# Reviewing an antibody Fv against nematode signal recognition particle 9 kDa protein

The site on the nematode signal recognition particle 9 kDa protein posed a problem of mixed chemistry. One helix presented acidic and basic side chains close together, while hydrophobic residues lay among them and on a second helix, with strands and loops alongside. An antibody had to cover the nonpolar patches while accommodating charges of both signs.

Target sequence, possibly a single domain of the protein: MTYFTNWDEFVKAVEKLHSMKPESCRFVTKYNHRDGKLSMKMTDDVVCVQFSTNQLQDVKRLEKLSASLMRSMVSFS

Starting Fv: VH: EVQLVESGGGLVKPGGSLKLSCAASGFTFGSTRMSWVRQSPEKRLEWVAEVLRLIGLKYYPDTLTGRFTISRDNAKNTLYLEMTSLRSEDTAMYYCASYGGGLDYWGQGTLVTVSA VL: DIVMTQSPSSLAVSVGEKVTMSCRSSQSFSESDASKFYIAWFQQKPGQSPKMLIYWISNRASGVPDRFTGSGSGTDFTLTISSVQAEDLAVYYCKQDYLYSTFGGGTKLEIK

Co-folded model of the target and the binder:
Amino acid sequence: MTYFTNWDEFVKAVEKLHSMKPESCRFVTKYNHRDGKLSMKMTDDVVCVQFSTNQLQDVKRLEKLSASLMRSMVSFS
Amino acid sequence: EVQLVESGGGLVKPGGSLKLSCAASGFTFGSTRMSWVRQSPEKRLEWVAEVLRLIGLKYYPDTLTGRFTISRDNAKNTLYLEMTSLRSEDTAMYYCASYGGGLDYWGQGTLVTVSA
Amino acid sequence: DIVMTQSPSSLAVSVGEKVTMSCRSSQSFSESDASKFYIAWFQQKPGQSPKMLIYWISNRASGVPDRFTGSGSGTDFTLTISSVQAEDLAVYYCKQDYLYSTFGGGTKLEIK
């Protein structure tokens, strides 16, 4: 599991993982009530990358990334 | 067959500007991350800009930030590099490259010469 | 910036010989399952554009012969050609691709 605190580093890692093995990837978004953090994780069951945030701007960024991933995954059939 | 064809290179004076183009064909443009990589006369390779497939994030080395701008036009299947405030150390062969799926494609390059 | 240092800068070998060249990063990528993402090897034959040989430290790119093998961890990475062929005459570059990509200075392989 690789934890990112920088958005640009996380998105590039997601891009690299997804572009190499798109059909093997899944992503999950979780909210942890104890620390008030939203996190997104992407994995191909071998490599796992995660970003966590409590900042509103980053929540909007995660929404945009999630939408882009979903469009990309549906389009690859 | 995949093709990347760079154009727009040439001779320019220090302080000048130049816009490079990379015309793409033979693959789904916009389905890959794309970059510009330059090679100096001494054969050193240097990455100069990248645009991701996902959400269109753009990345530049700190030394080039503010001078170089990458962009892509998916309707025209074209990648661009806009260069400003050019210096003699920017003299290089500029390659357009595409990466995805365990495979890469590169153009043949366009030469930029910055000389007084 | 992460500096990638390659050695040797050049070497010459006969067809059929084994070649090993190295690449060292100024920053460790260890202790993470994503660390292998960041290392790739490229071949540039005379008069040609670079071509990816190895991605993620050890994965051969599409169409790359089995004689090319990548390995390494931490700060130390190697490219091995098990039995050099005449067409392997090229400069070989390693690259780290964490956020801002940087290339090594290259290893020039000549065939005797």

Residues are numbered sequentially along each chain, without an antibody numbering scheme. All structures and outcomes here were computed, and none was measured in a laboratory.

In the starting model, heavy-chain CDR-H2 lay across both target helices. Light-chain CDR-L3 faced the charged stretch from Asp8 to Lys16, and CDR-L1 reached the target's N-terminus and the region around Val47. This design served as the first lead.

## Round 1: light-chain S101L

Light-chain Ser101, in CDR-L3, only grazed target Lys12. With leucine there, predicted binding dropped. The variant gave no reliable pose, so its contacts could not explain the loss, although a larger side chain may have been hard to accommodate. The starting design remained the current lead.

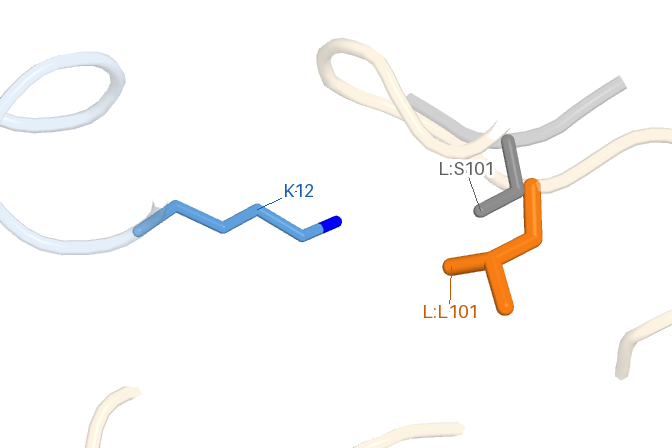
Light-chain S101L beside target Lys12, with the old side chain in gray, the new one in orange and target residues in blue. Dashes in these pictures mark polar contacts in a single prediction; some don't hold up in repeat predictions, and the text doesn't count them.

## Round 2: heavy-chain G30S

Heavy-chain Gly30, in CDR-H1, had no consistent contact with the target. The G30S variant was expected to bind about as tightly as the current lead. Serine made no lasting contact either, though heavy-chain Leu54 gained a backbone hydrogen bond to target Ser68. Position 30 appeared to lie outside the interface, and the substitution was not kept.

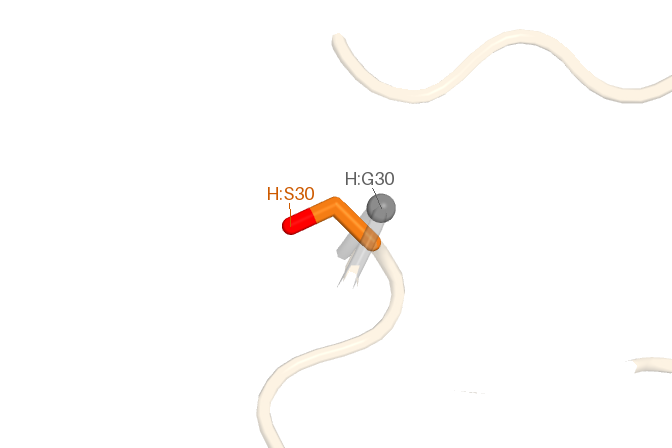
Heavy-chain G30S, with no target residue near enough to be drawn.

## Round 3: heavy-chain L57E

Heavy-chain Leu57, in CDR-H2, packed against target Val11. The L57E substitution outperformed the current lead in the predictions and was carried forward.

Glutamate gave up that packing and hydrogen-bonded to target Trp7, despite sitting near the like charge of Asp8. Heavy-chain Tyr59 shifted its hydrogen bond from the backbone of target Asp8 to the side chain, and heavy-chain Arg33 no longer lay close to target Lys12. A polar partner for Trp7, together with these adjustments, plausibly outweighed the repulsion.

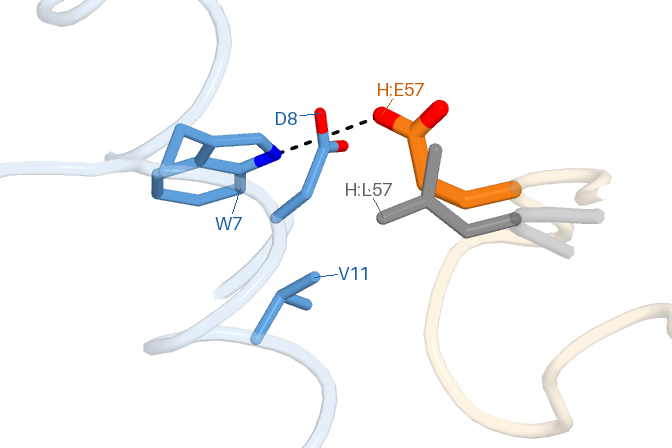
Heavy-chain L57E with target Trp7, Asp8 and Val11.

## Round 4: light-chain Y98S

Light-chain Tyr98, in CDR-L3, packed on target Glu9 and hydrogen-bonded to it. When serine replaced it, modelled binding held steady. Both Glu9 contacts disappeared, as did the bond from heavy-chain Glu57 to target Trp7. However, Ser98 made a backbone hydrogen bond to target Lys12, and light-chain Asp97 formed a salt bridge with that lysine. Gains and losses seemed to cancel, and the lead kept tyrosine.

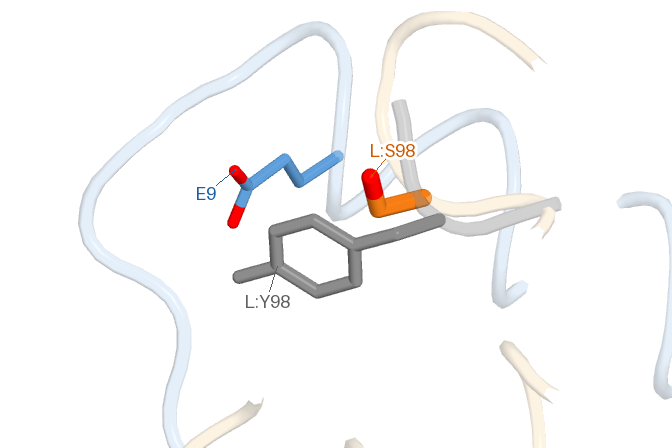
Light-chain Y98S with target Glu9.

## Round 5: heavy-chain Y59D

Heavy-chain Tyr59, in CDR-H2, hydrogen-bonded to target Asp8 and packed against Asp8 and Lys12. The Y59D variant was expected to bind more weakly than the current lead and was set aside.

Aspartate formed a salt bridge with target Lys12, but heavy-chain Glu50 lost its own, so the lysine merely changed partners. Heavy-chain Leu52 and Ile55 also lost packing on target Val11 and Trp7, respectively. The small acid probably could not replace the ring's surface coverage.

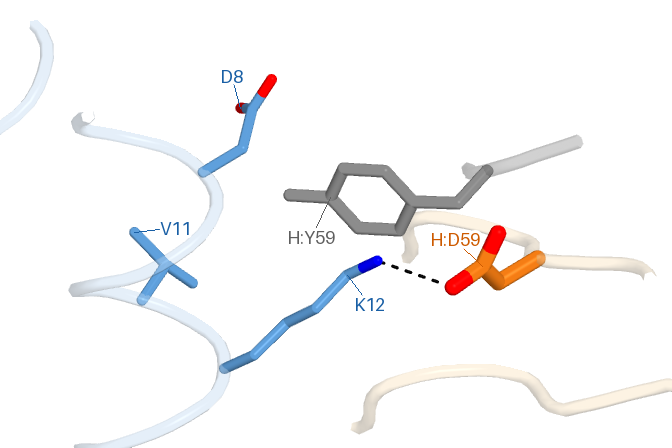
Heavy-chain Y59D with target Asp8, Val11 and Lys12.

## Round 6: heavy-chain R33P

Heavy-chain Arg33, in CDR-H1, rested against target Glu15. The proline variant underperformed the current lead in the predictions and was discarded. The pose shifted, leaving Pro33 in marginal contact with target Ala67. Heavy-chain Leu52 came off target Val11, and light-chain Asp33 lost contacts with target Thr2 and Val47. Either the missing arginine or proline's constraint on the backbone could have been responsible.

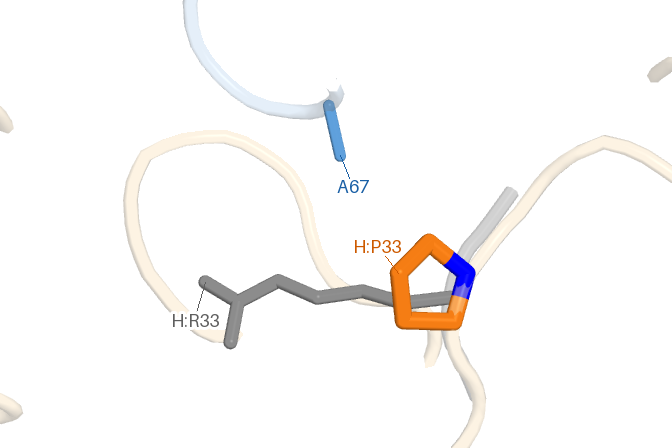
Heavy-chain R33P with target Ala67, the old binder overlaid on the new pose.

## Round 7: heavy-chain E57D

Heavy-chain Glu57 hydrogen-bonded to target Trp7 and lay near Asp8. Shortening it to aspartate left predicted binding about level. Asp57 preserved both the bond and the like-charge approach, suggesting that the carboxylate mattered more than its exact reach. Glutamate stayed in the lead.

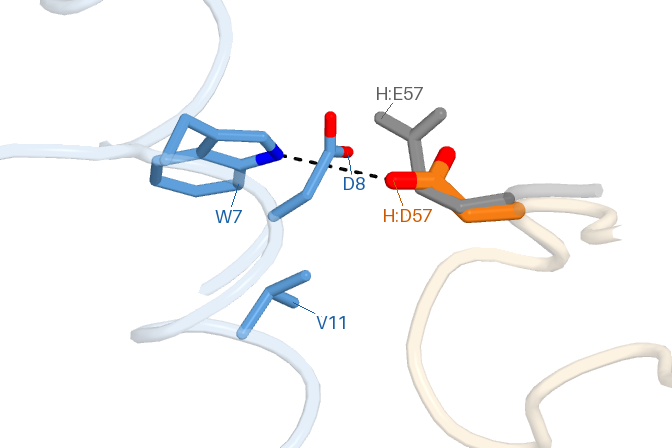
Heavy-chain E57D with target Trp7, Asp8 and Val11.

## Round 8: light-chain L99W

Light-chain Leu99, in CDR-L3, packed on target Asp8 and made a backbone hydrogen bond to Lys12. The L99W variant was expected to bind less tightly than the current lead.

Tryptophan kept both contacts and added packing on target Glu9. Elsewhere, heavy-chain Tyr59 lost its packing on target Lys12, and light-chain Ser32 lost its hydrogen bond to target Thr2. The bulky ring may have gained local contact by displacing other parts of the interface. Leucine was retained.

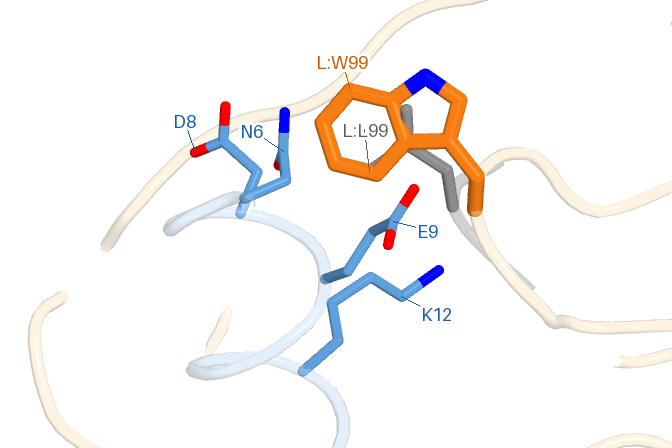
Light-chain L99W with target Asn6, Asp8, Glu9 and Lys12.

## Round 9: light-chain F37M

Light-chain Phe37, in CDR-L1, packed against target Lys16, Leu17 and Val47. Methionine was predicted to outperform it, and this variant became the current lead.

Met37 held all those contacts and also reached target Ala13. Light-chain Tyr38 and Trp56 gained packing on target Lys16 and Leu17, respectively. A flexible, unbranched side chain probably fitted this largely nonpolar patch better than a rigid ring, letting its neighbors settle closer.

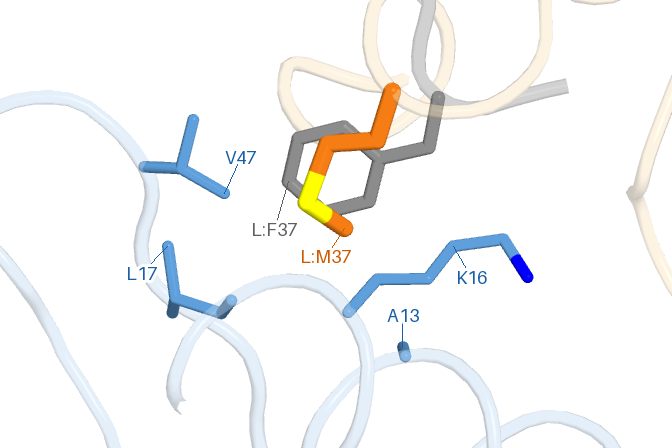
Light-chain F37M with target Ala13, Lys16, Leu17 and Val47.

## Round 10: light-chain A34G

Light-chain Ala34, in CDR-L1, packed on target Thr2. With glycine in its place, computed binding fell. Gly34 only brushed target Val47, and light-chain Ser32 and Asp33 both lost hydrogen bonds to target Thr2. Removing the methyl group likely cost packing and loosened the loop at the target's N-terminus, so alanine stayed.

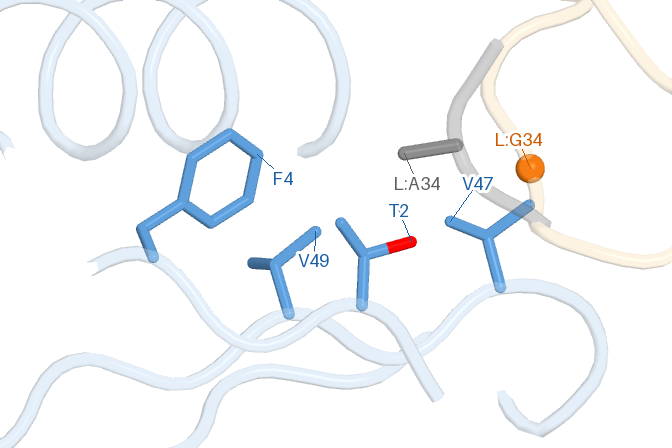
Light-chain A34G with target Thr2, Phe4, Val47 and Val49.

## Round 11: light-chain D97T

Light-chain Asp97, in CDR-L3, engaged target Lys16 through a salt bridge, packing and a backbone hydrogen bond. The D97T variant was expected to bind far more weakly than the current lead and was rejected.

Threonine kept only the backbone bond. Losses extended to the heavy chain, where Leu52, Arg53 and Ile55 gave up contacts with target Lys12, Ser72 and Trp7, respectively. The charge pair with Lys16 appeared to anchor the wider interface, a role that a neutral hydroxyl could not fill.

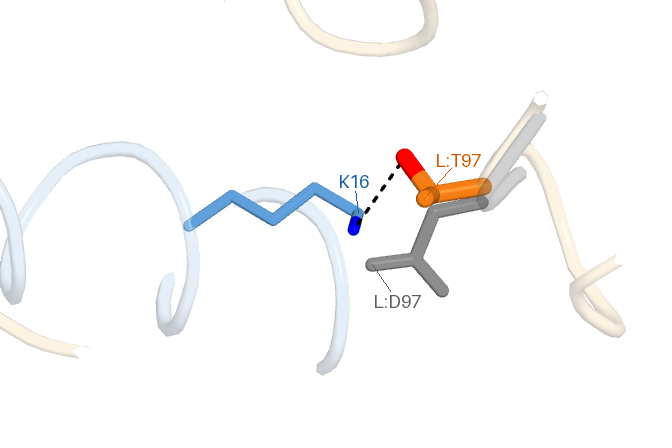
Light-chain D97T with target Lys16.

## Round 12: light-chain Y98K

Light-chain Tyr98 still packed on target Glu9 and hydrogen-bonded to it. The Y98K substitution outperformed the current lead in the predictions and was adopted.

Lysine kept the packing without the hydrogen bond. Light-chain Ala34 gained contact with target Phe4, and heavy-chain Arg33 with target Lys16, while light-chain Met37 lost contact with target Val47. A positive charge near Glu9 may have helped, but no salt bridge was seen, so the contacts explained the gain only in part.

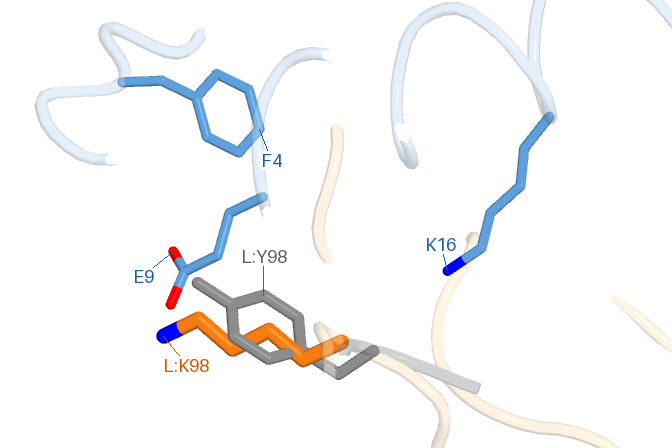
Light-chain Y98K with target Phe4, Glu9 and Lys16.

## Round 13: light-chain A34V

Light-chain Ala34 now packed on target Thr2 and Phe4, with a backbone hydrogen bond to Thr2. On changing it to valine, modelled binding stayed about the same. Val34 still packed on Thr2 and reached target Val47, but lost the bond and the Phe4 contact. Taken with the glycine result, this suggested that a small side chain was useful and extra bulk added little. Alanine was kept.

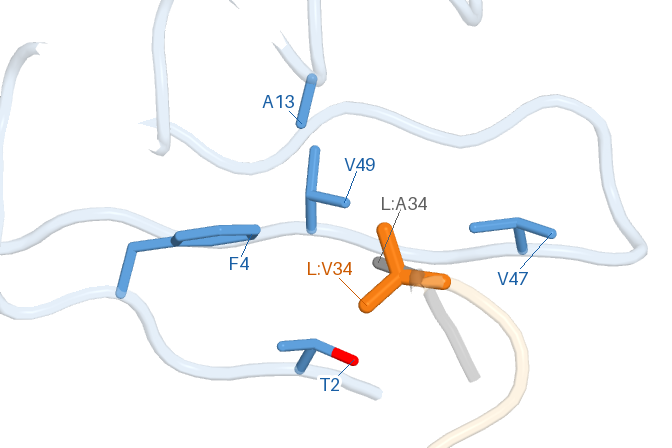
Light-chain A34V with target Thr2, Phe4, Ala13, Val47 and Val49.

## Round 14: heavy-chain E50N

Heavy-chain Glu50, in CDR-H2, formed a salt bridge with target Lys12. The E50N variant was expected to bind more weakly than the current lead and was not taken forward. The shorter, neutral asparagine scarcely reached the lysine. Heavy-chain Arg53 also lost its salt bridge to target Glu15, and heavy-chain Arg33 its packing on Glu15 and Lys16. Glu50 probably helped align the heavy chain along this helix.

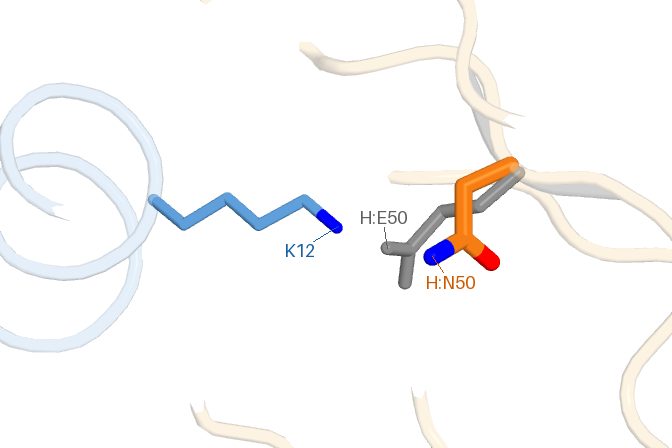
Heavy-chain E50N with target Lys12.

## Round 15: light-chain K98S

Light-chain Lys98 packed against target Glu9. The serine variant was predicted to underperform the current lead, which kept lysine. Ser98 lost Glu9 and made only glancing contact with target Lys12 and Lys16. Serine had matched tyrosine in an earlier background, so the results together suggested that lysine offered something both lacked, most plausibly its charge.

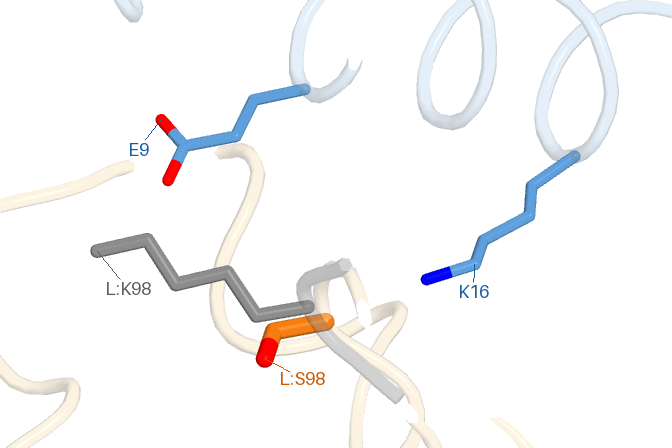
Light-chain K98S with target Glu9 and Lys16.

## The resulting design

The best design combined heavy-chain L57E with light-chain F37M and Y98K. It was predicted to bind far better than the starting Fv, although confidence in its modelled interface was only moderate.

Final Fv: VH: EVQLVESGGGLVKPGGSLKLSCAASGFTFGSTRMSWVRQSPEKRLEWVAEVLRLIGEKYYPDTLTGRFTISRDNAKNTLYLEMTSLRSEDTAMYYCASYGGGLDYWGQGTLVTVSA VL: DIVMTQSPSSLAVSVGEKVTMSCRSSQSFSESDASKMYIAWFQQKPGQSPKMLIYWISNRASGVPDRFTGSGSGTDFTLTISSVQAEDLAVYYCKQDKLYSTFGGGTKLEIK

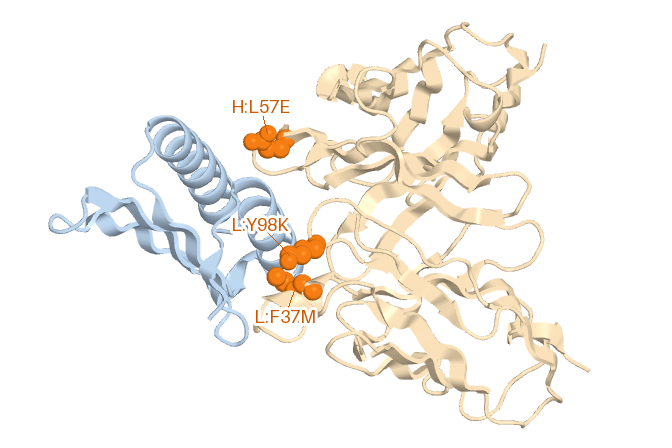
The whole final complex, with the target in pale blue, the binder in pale orange and side chains that differ from the start as orange spheres.

## What the predictions favored at this site

The predictions favored an acidic partner for each of two target lysines: light-chain Asp97 for Lys16 above all, and heavy-chain Glu50 for Lys12. They also favored either acid at heavy-chain position 57 beside target Trp7, and lysine at light-chain position 98 beside target Glu9. Heavy-chain Arg53 paired with target Glu15 in the final model but was never varied.

For packing, they favored flexible methionine at light-chain position 37 against target Ala13, Lys16 and Leu17, and alanine or valine at light-chain position 34 against target Thr2. Heavy-chain Tyr59 and light-chain Leu99 were worth retaining over target Asp8, as was heavy-chain Arg33 over target Glu15. Heavy-chain Leu52, Leu54 and Ile55 covered the hydrophobic faces of the helices, though alternatives went untested.

The predictions disfavored neutralizing either lysine's partner, replacing heavy-chain Tyr59 with a small acid, adding bulk at light-chain positions 99 or 101, and placing proline at heavy-chain position 33 or glycine at light-chain position 34. A new local contact tended not to pay when established contacts elsewhere were lost with it.